# Nanobody recognition of a bacterial pilus assembly protein

A tryptophan is the largest residue in a mostly helical patch on a bacterial pilus assembly protein. It shares this target site with leucines, a phenylalanine and several charged side chains. All structures and binding effects described here are computational predictions, with no experimental measurement behind them.

Target sequence: MQKTIIDSGPLIALFDGSDKYHNKVLNFIKSYKGKLITSWPVITEVSHMLDFNLQVQIDFLKWCEMGGIEVYNITQDEISNIRIMMEKYIDIPMDLANGTLMYIANKEKIKNIVSIDSDFDIYITLKKQSLNNLLKKT

Starting nanobody: QVQLVESGGGLVQVGGSLRLSCVVSGSTFSLQIMGWYRQAPGKRREMVADILTPTVTDYAGSVKGRFTISRDNAKKTSYLQMNNVKPEDTGVYYCRLYLVDDYWGQGTQVTVSS

Numbering runs sequentially along each chain and follows no antibody scheme. At the start, the binder's second complementarity-determining region, CDR2, covers target Leu14, Phe15 and Trp63 and makes polar contacts with target Lys30 and Asp59. Every substitution is in the binder, and each design is compared with its parent, the best design so far.

## 1. Positions 55 and 99

This design has serine in place of Thr55, which hydrogen-bonds to target Asp59, and alanine in place of Leu99, a CDR3 residue that grazes target Ile29, Tyr32 and Lys33. Predicted binding is essentially unchanged, and the parent stays. Ser55 keeps threonine's contacts, suggesting that the methyl group is dispensable, while the Ala99 backbone bonds to target Lys33.

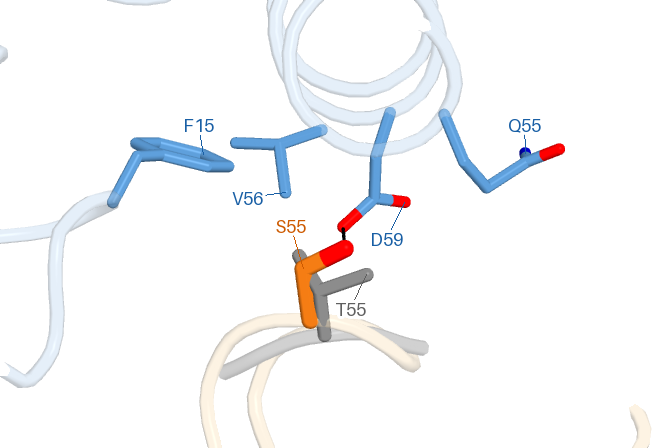
Serine (orange) in place of Thr55 (gray), with target Phe15, Gln55, Val56 and Asp59 in blue. The close-ups each come from a single predicted structure, whose polar contacts are dashed; the description keeps to bonds found in a majority of the models.

## 2. Positions 56 and 98

Serine goes in place of binder Val56, which rests on target Leu14 and Phe15, and aspartate in place of Tyr98, which brushes target Lys30. The result is a large predicted loss. No reliable binding pose emerges. Removing a nonpolar partner from the hydrophobic patch is a plausible cause, but either substitution could be responsible.

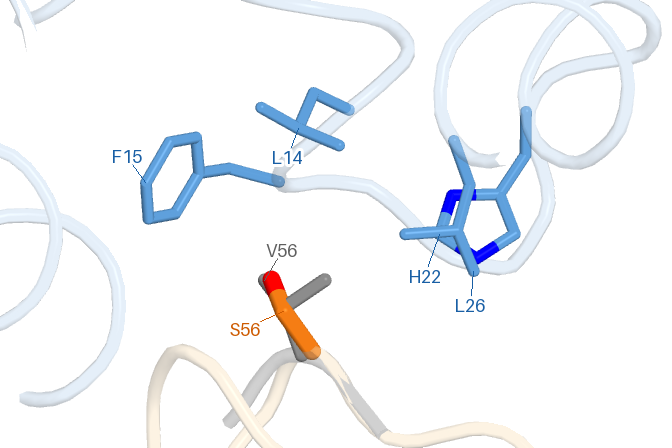
Serine in place of Val56, laid onto the parent's pose beside target Leu14, Phe15, His22 and Leu26.

## 3. Positions 58 and 99

Asparagine in place of Asp58 neutralizes a residue that touches target Leu26 and forms a salt bridge with target Lys30. It comes with valine in place of the lightly engaged Leu99. A large predicted loss follows, and the binder cannot be placed with confidence. The missing charge may matter, although its effect cannot be separated from the valine's.

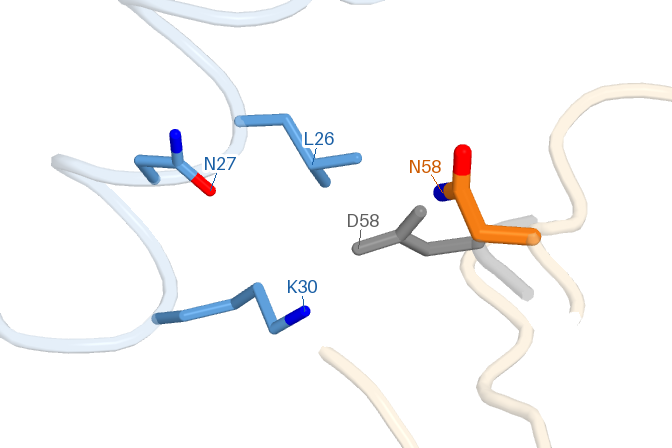
Asparagine in place of Asp58, with target Leu26, Asn27 and Lys30.

## 4. Positions 33 and 98

Phenylalanine in place of Ile33 and lysine in place of Tyr98 alter neighbors of target Lys30, the first in firm contact and the second marginal. The prediction holds level, so neither is kept. Phe33 spreads over target Leu26, Ile29 and Lys30, while Lys98 meets target Ser31 and bonds to the backbone of target Tyr32. The contacts do not explain why this broader interface brings no benefit.

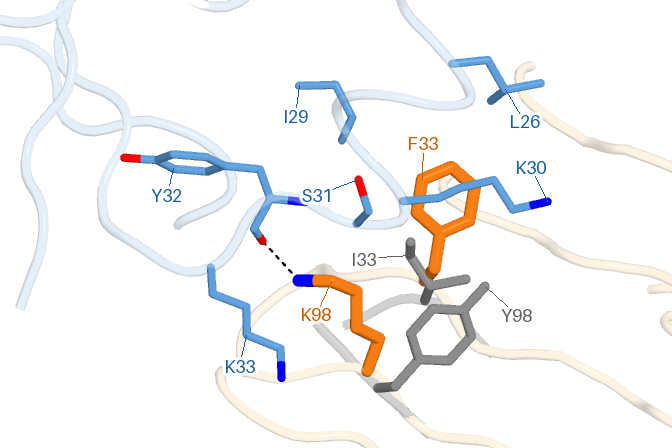
Phenylalanine in place of Ile33 and lysine in place of Tyr98, with target Leu26 and Ile29 through Lys33.

## 5. Positions 31 and 100

In CDR1, glycine goes in place of Leu31, which leans on target Met66. In CDR3, aspartate goes in place of Val100, which has no lasting contact. The pair gives a predicted gain and becomes the parent.

The Gly31 backbone hydrogen-bonds to target Trp63 and Met66, Asp100 bonds to the backbone of target Gly34, and binder Asp102 gains a salt bridge with target Lys33. Shedding a side chain may let CDR1 approach more closely, while an acid may suit the lysine-bearing target loop.

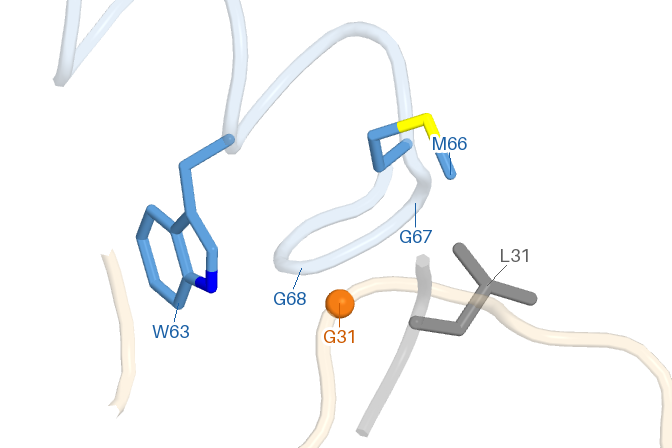
Glycine in place of Leu31, with target Trp63, Met66, Gly67 and Gly68.

## 6. Positions 31 and 102

This design puts aspartate in place of Gly31, the backbone partner of target Trp63 and Met66, and serine in place of Asp102, the ionic partner of target Lys33. It shows a predicted loss. Those bonds disappear, and Asp31 rests on target Gly67 instead. Binder Asp58 also loses its salt bridge, so the cost may be spread across the interface.

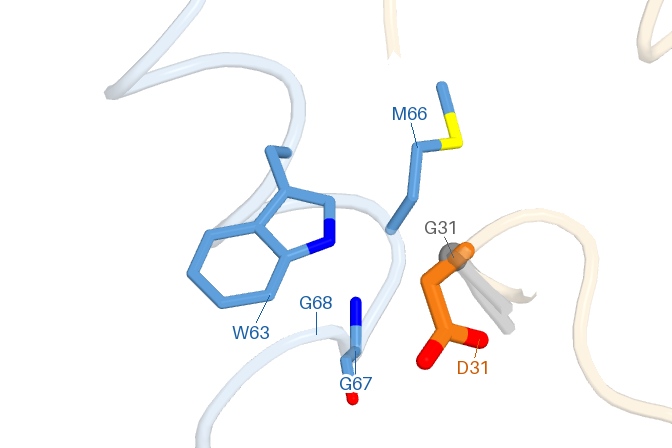
Aspartate in place of Gly31, near target Trp63 and Met66 through Gly68.

## 7. Positions 30 and 58

Asparagine stands in place of Ser30, whose backbone bonds to that of target Gly68, and proline in place of Asp58, which engages target Leu26 and Lys30. The outcome is a predicted loss. Asn30 only skims the target, and Pro58 keeps the leucine contact without the salt bridge. Proline may also distort CDR2, since binder Val56 leaves target Leu14.

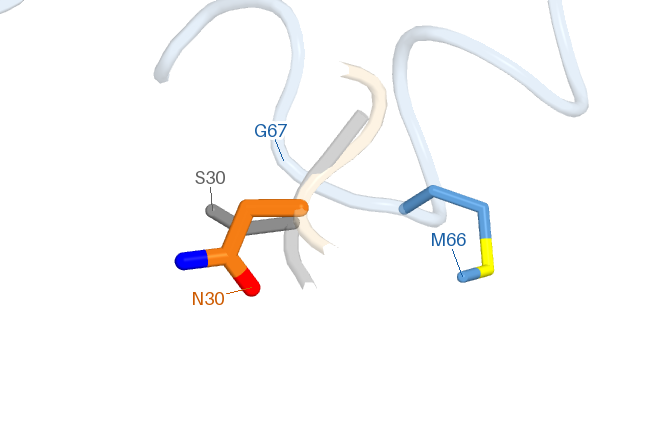
Asparagine in place of Ser30, beside target Met66 and Gly67.

## 8. Positions 30 and 99

Glycine in place of Ser30 and alanine in place of Leu99 trim residues whose backbones bond to target Gly68 and Lys33, respectively. A predicted gain results, and both are carried forward. Ala99 retains its bond, whereas Gly30 gives up serine's and merely brushes target Met66. The contacts do not account for the gain, though glycine's flexibility might ease the fit of CDR1.

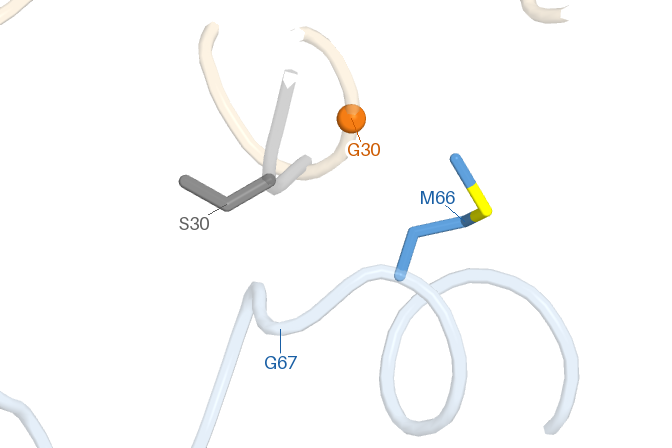
Glycine in place of Ser30, beside target Met66 and Gly67.

## 9. Positions 52 and 54

CDR2 receives tyrosine in place of Leu52, which covers target Leu14, Phe15 and Trp63, and lysine in place of Pro54, which touches target Asp59. Neither gain nor loss is predicted, and the parent stands. Tyr52 shifts to target Leu26, Ile29 and Lys30, bonding to that leucine's backbone, and the Lys54 backbone bonds to target Asp59. These additions may offset losses elsewhere, including binder Asp58's salt bridge.

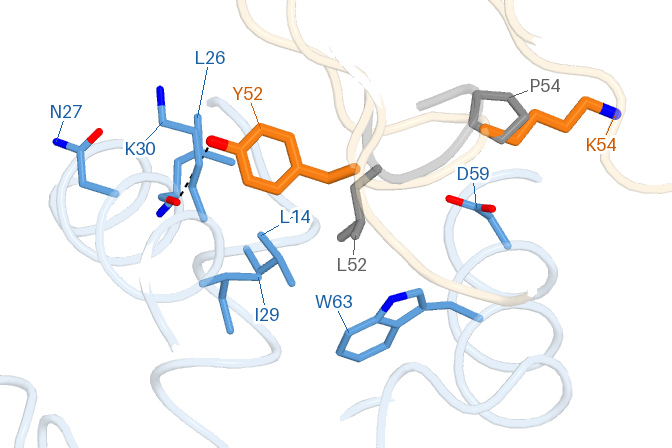
Tyrosine in place of Leu52 and lysine in place of Pro54, with target Leu14, Leu26, Ile29, Lys30, Asp59 and Trp63.

## 10. Positions 50 and 55

Tryptophan goes in place of Asp50, a salt-bridge partner of target Lys30, and lysine in place of Thr55, whose hydroxyl bonds to target Asp59. The predicted loss is large. Trp50 lies against target Leu26 and Lys30, and Lys55 keeps a backbone bond to target Asp59 without forming a salt bridge. Bulk appears to be a poor exchange for short, well-placed polar groups.

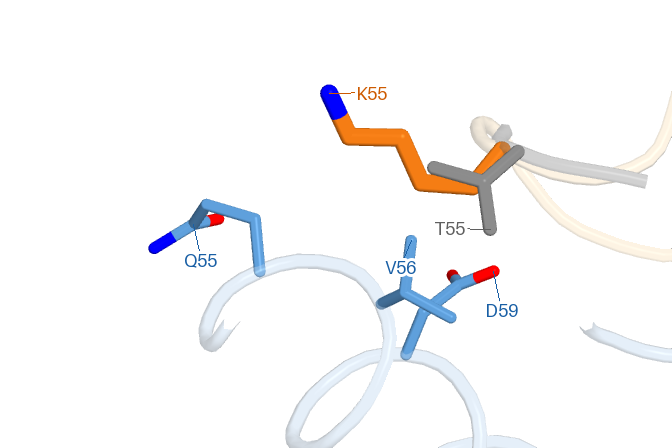
Lysine in place of Thr55, with target Gln55, Val56 and Asp59.

## 11. Positions 33 and 55

Phenylalanine in place of Ile33, which touches target Ile29 and Lys30, now accompanies serine in place of Thr55, which engages target Val56 and Asp59. Together they bring a predicted gain and form the new parent. Phe33 extends to target Leu26, and Ser55 preserves the hydrogen bonds. Wider nonpolar coverage is a plausible reason, but each substitution has appeared in a neutral design, so context seems to matter.

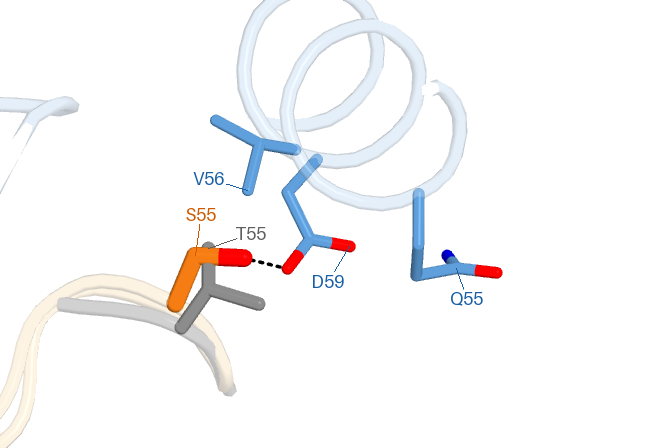
Serine in place of Thr55, with target Gln55, Val56 and Asp59.

## 12. Positions 30 and 98

Here alanine is in place of Gly30, which grazes target Trp63 and Met66, and valine in place of Tyr98, which now lies against target Lys30. The design registers a predicted loss. Ala30 settles on target Met66, but Val98 makes only glancing contact, and binder Ala99 and Asp100 lose their hydrogen bonds. The short, branched valine may support CDR3 less well.

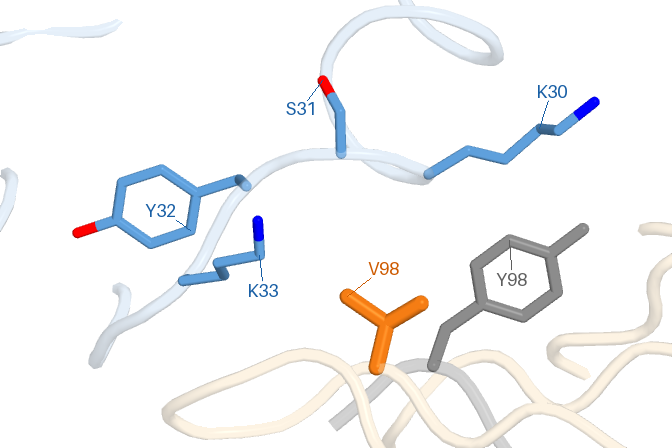
Valine in place of Tyr98, with target Lys30, Ser31, Tyr32 and Lys33.

## 13. Positions 58 and 100

Methionine in place of Asp58 and lysine in place of Asp100 replace acids that engage target Lys30 and the backbone of target Gly34, respectively. A loss is predicted. Met58 retains only the contact with target Leu26, and Lys100 scarcely reaches target Lys33. A more positive binder is probably a poorer match for these target lysines.

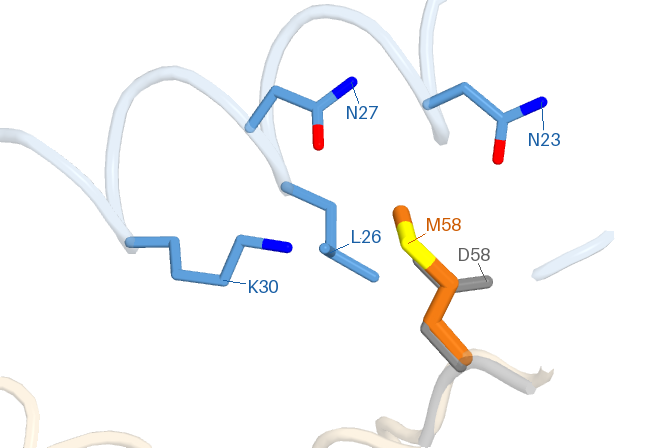
Methionine in place of Asp58, with target Asn23, Leu26, Asn27 and Lys30.

## 14. Positions 33 and 56

Glutamate goes in place of Phe33, which spans target Leu26, Ile29 and Lys30, and leucine in place of binder Val56, which sits on target Leu14 and Phe15. This produces a large predicted loss, with no dependable pose to inspect. Glutamate may bury a charge against nonpolar groups, or leucine may crowd a space that fits valine.

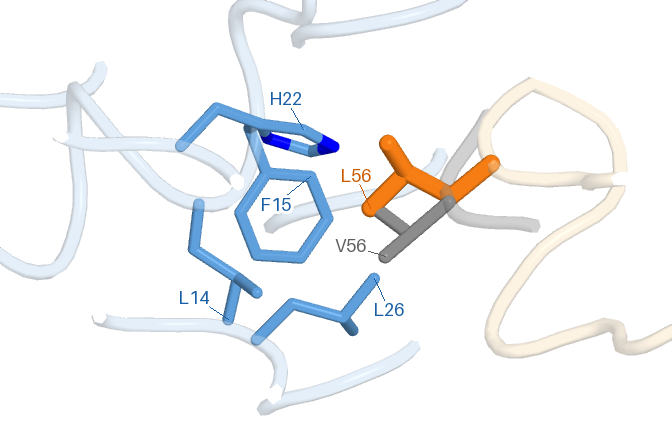
Leucine in place of Val56, with target Leu14, Phe15, His22 and Leu26.

## 15. Positions 29 and 33

CDR1 takes tyrosine in place of Phe29, which brushes target Met66, and lysine in place of Phe33, which covers target Leu26, Ile29 and Lys30. The prediction is a large loss. Tyr29 finds no stable partner, Lys33 of the binder touches only target Lys30, and binder Asp100 loses its hydrogen bond. Reduced packing and repulsion between the lysines are likely contributors.

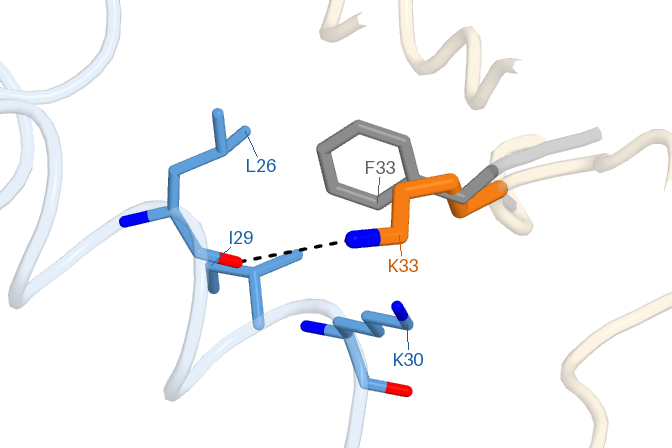
Lysine in place of Phe33, with target Leu26, Ile29 and Lys30.

## 16. Positions 50 and 100

This design has tyrosine in place of Asp50, which pairs with target Lys30, and glutamate in place of Asp100, which bonds to target Gly34. It suffers a large predicted loss. Tyr50 still touches the lysine, but the salt bridges from binder positions 50 and 58 are gone, and Glu100 only skims target Met1, Lys33 and Gly34. Leaving target Lys30 without its acidic partners is the likelier cost.

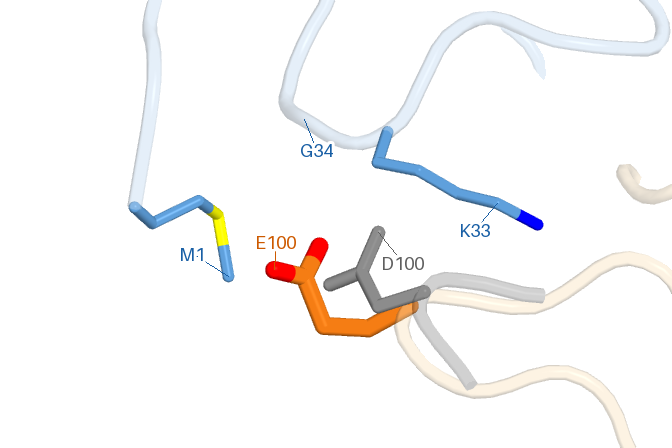
Glutamate in place of Asp100, with target Met1, Lys33 and Gly34.

## 17. Positions 33 and 100

Methionine goes in place of Phe33, the cover for target Leu26, Ile29 and Lys30, along with glutamate in place of Asp100, the partner of target Gly34. Predicted binding stays about the same, and the parent is retained. Met33 touches only target Lys30, and Glu100 again lacks the hydrogen bond. An uncharged chain at position 33 seems acceptable, and the tolerance of Glu100 points to Tyr50 as the main liability in design 16.

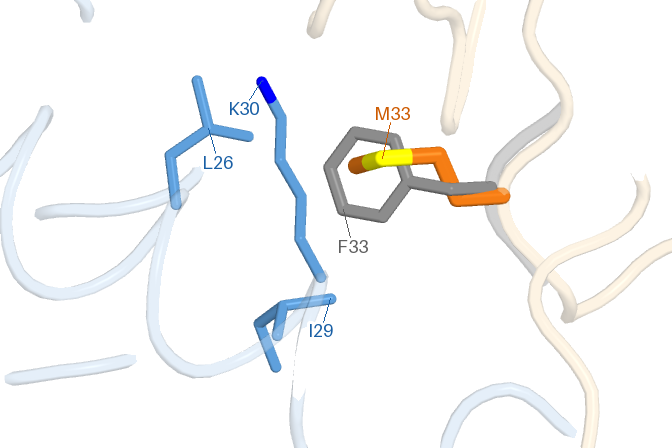
Methionine in place of Phe33, with target Leu26, Ile29 and Lys30.

## 18. Positions 31 and 55

Leucine in place of Gly31, whose backbone bonds to target Trp63, and threonine in place of Ser55, which bonds to target Asp59, restore starting residues. The reversal brings a predicted loss. Leu31 rests on target Met66 and Gly67 without the tryptophan bond, and binder Asp100 releases target Gly34. Because Thr55 keeps serine's contacts, leucine is the more probable cause.

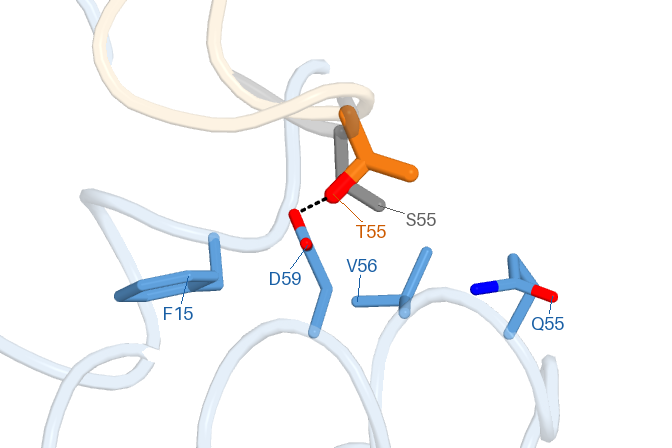
Threonine in place of Ser55, with target Phe15, Gln55, Val56 and Asp59.

## What the target wants from a binder

Design 11 is the best overall, with a large predicted gain over the start. It carries Gly30, Gly31, Phe33, Ser55, Ala99 and Asp100, accumulated through designs 5, 8 and 11.

Final nanobody: QVQLVESGGGLVQVGGSLRLSCVVSGSTFGGQFMGWYRQAPGKRREMVADILTPSVTDYAGSVKGRFTISRDNAKKTSYLQMNNVKPEDTGVYYCRLYADDDYWGQGTQVTVSS

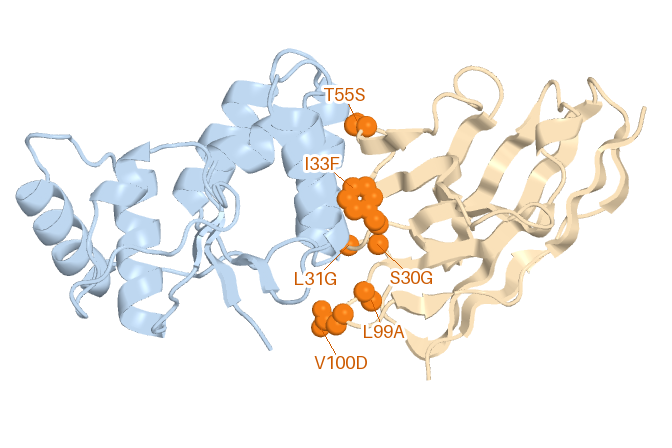
The whole final complex, with the target pale blue, the binder pale orange and side chains that differ from the start as orange spheres.

The predictions favor an interface carried by CDR2. Binder Asp50 and Asp58 supply negative charge for target Lys30, while binder Leu52, Thr53 and Val56 cover the nonpolar patch of target Leu14, Phe15 and Trp63. A small hydroxyl side chain at binder position 55, serine or threonine, suits target Asp59.

In CDR1, they favor glycine at positions 30 and 31, where the backbone approaches target Trp63, and a hydrophobic residue such as phenylalanine at 33. In CDR3, the favored arrangement has Tyr98 against target Lys30, a small Ala99, and acids at 100 and 102 facing target Gly34 and Lys33.

Predicted losses accompany removal of the acid at binder position 50 or 58, a charge at 33, lysine at 55 or 100, serine or leucine at 56, and side chains added to the CDR1 glycines. Because every design changes a pair of residues, these preferences for single positions remain inferences.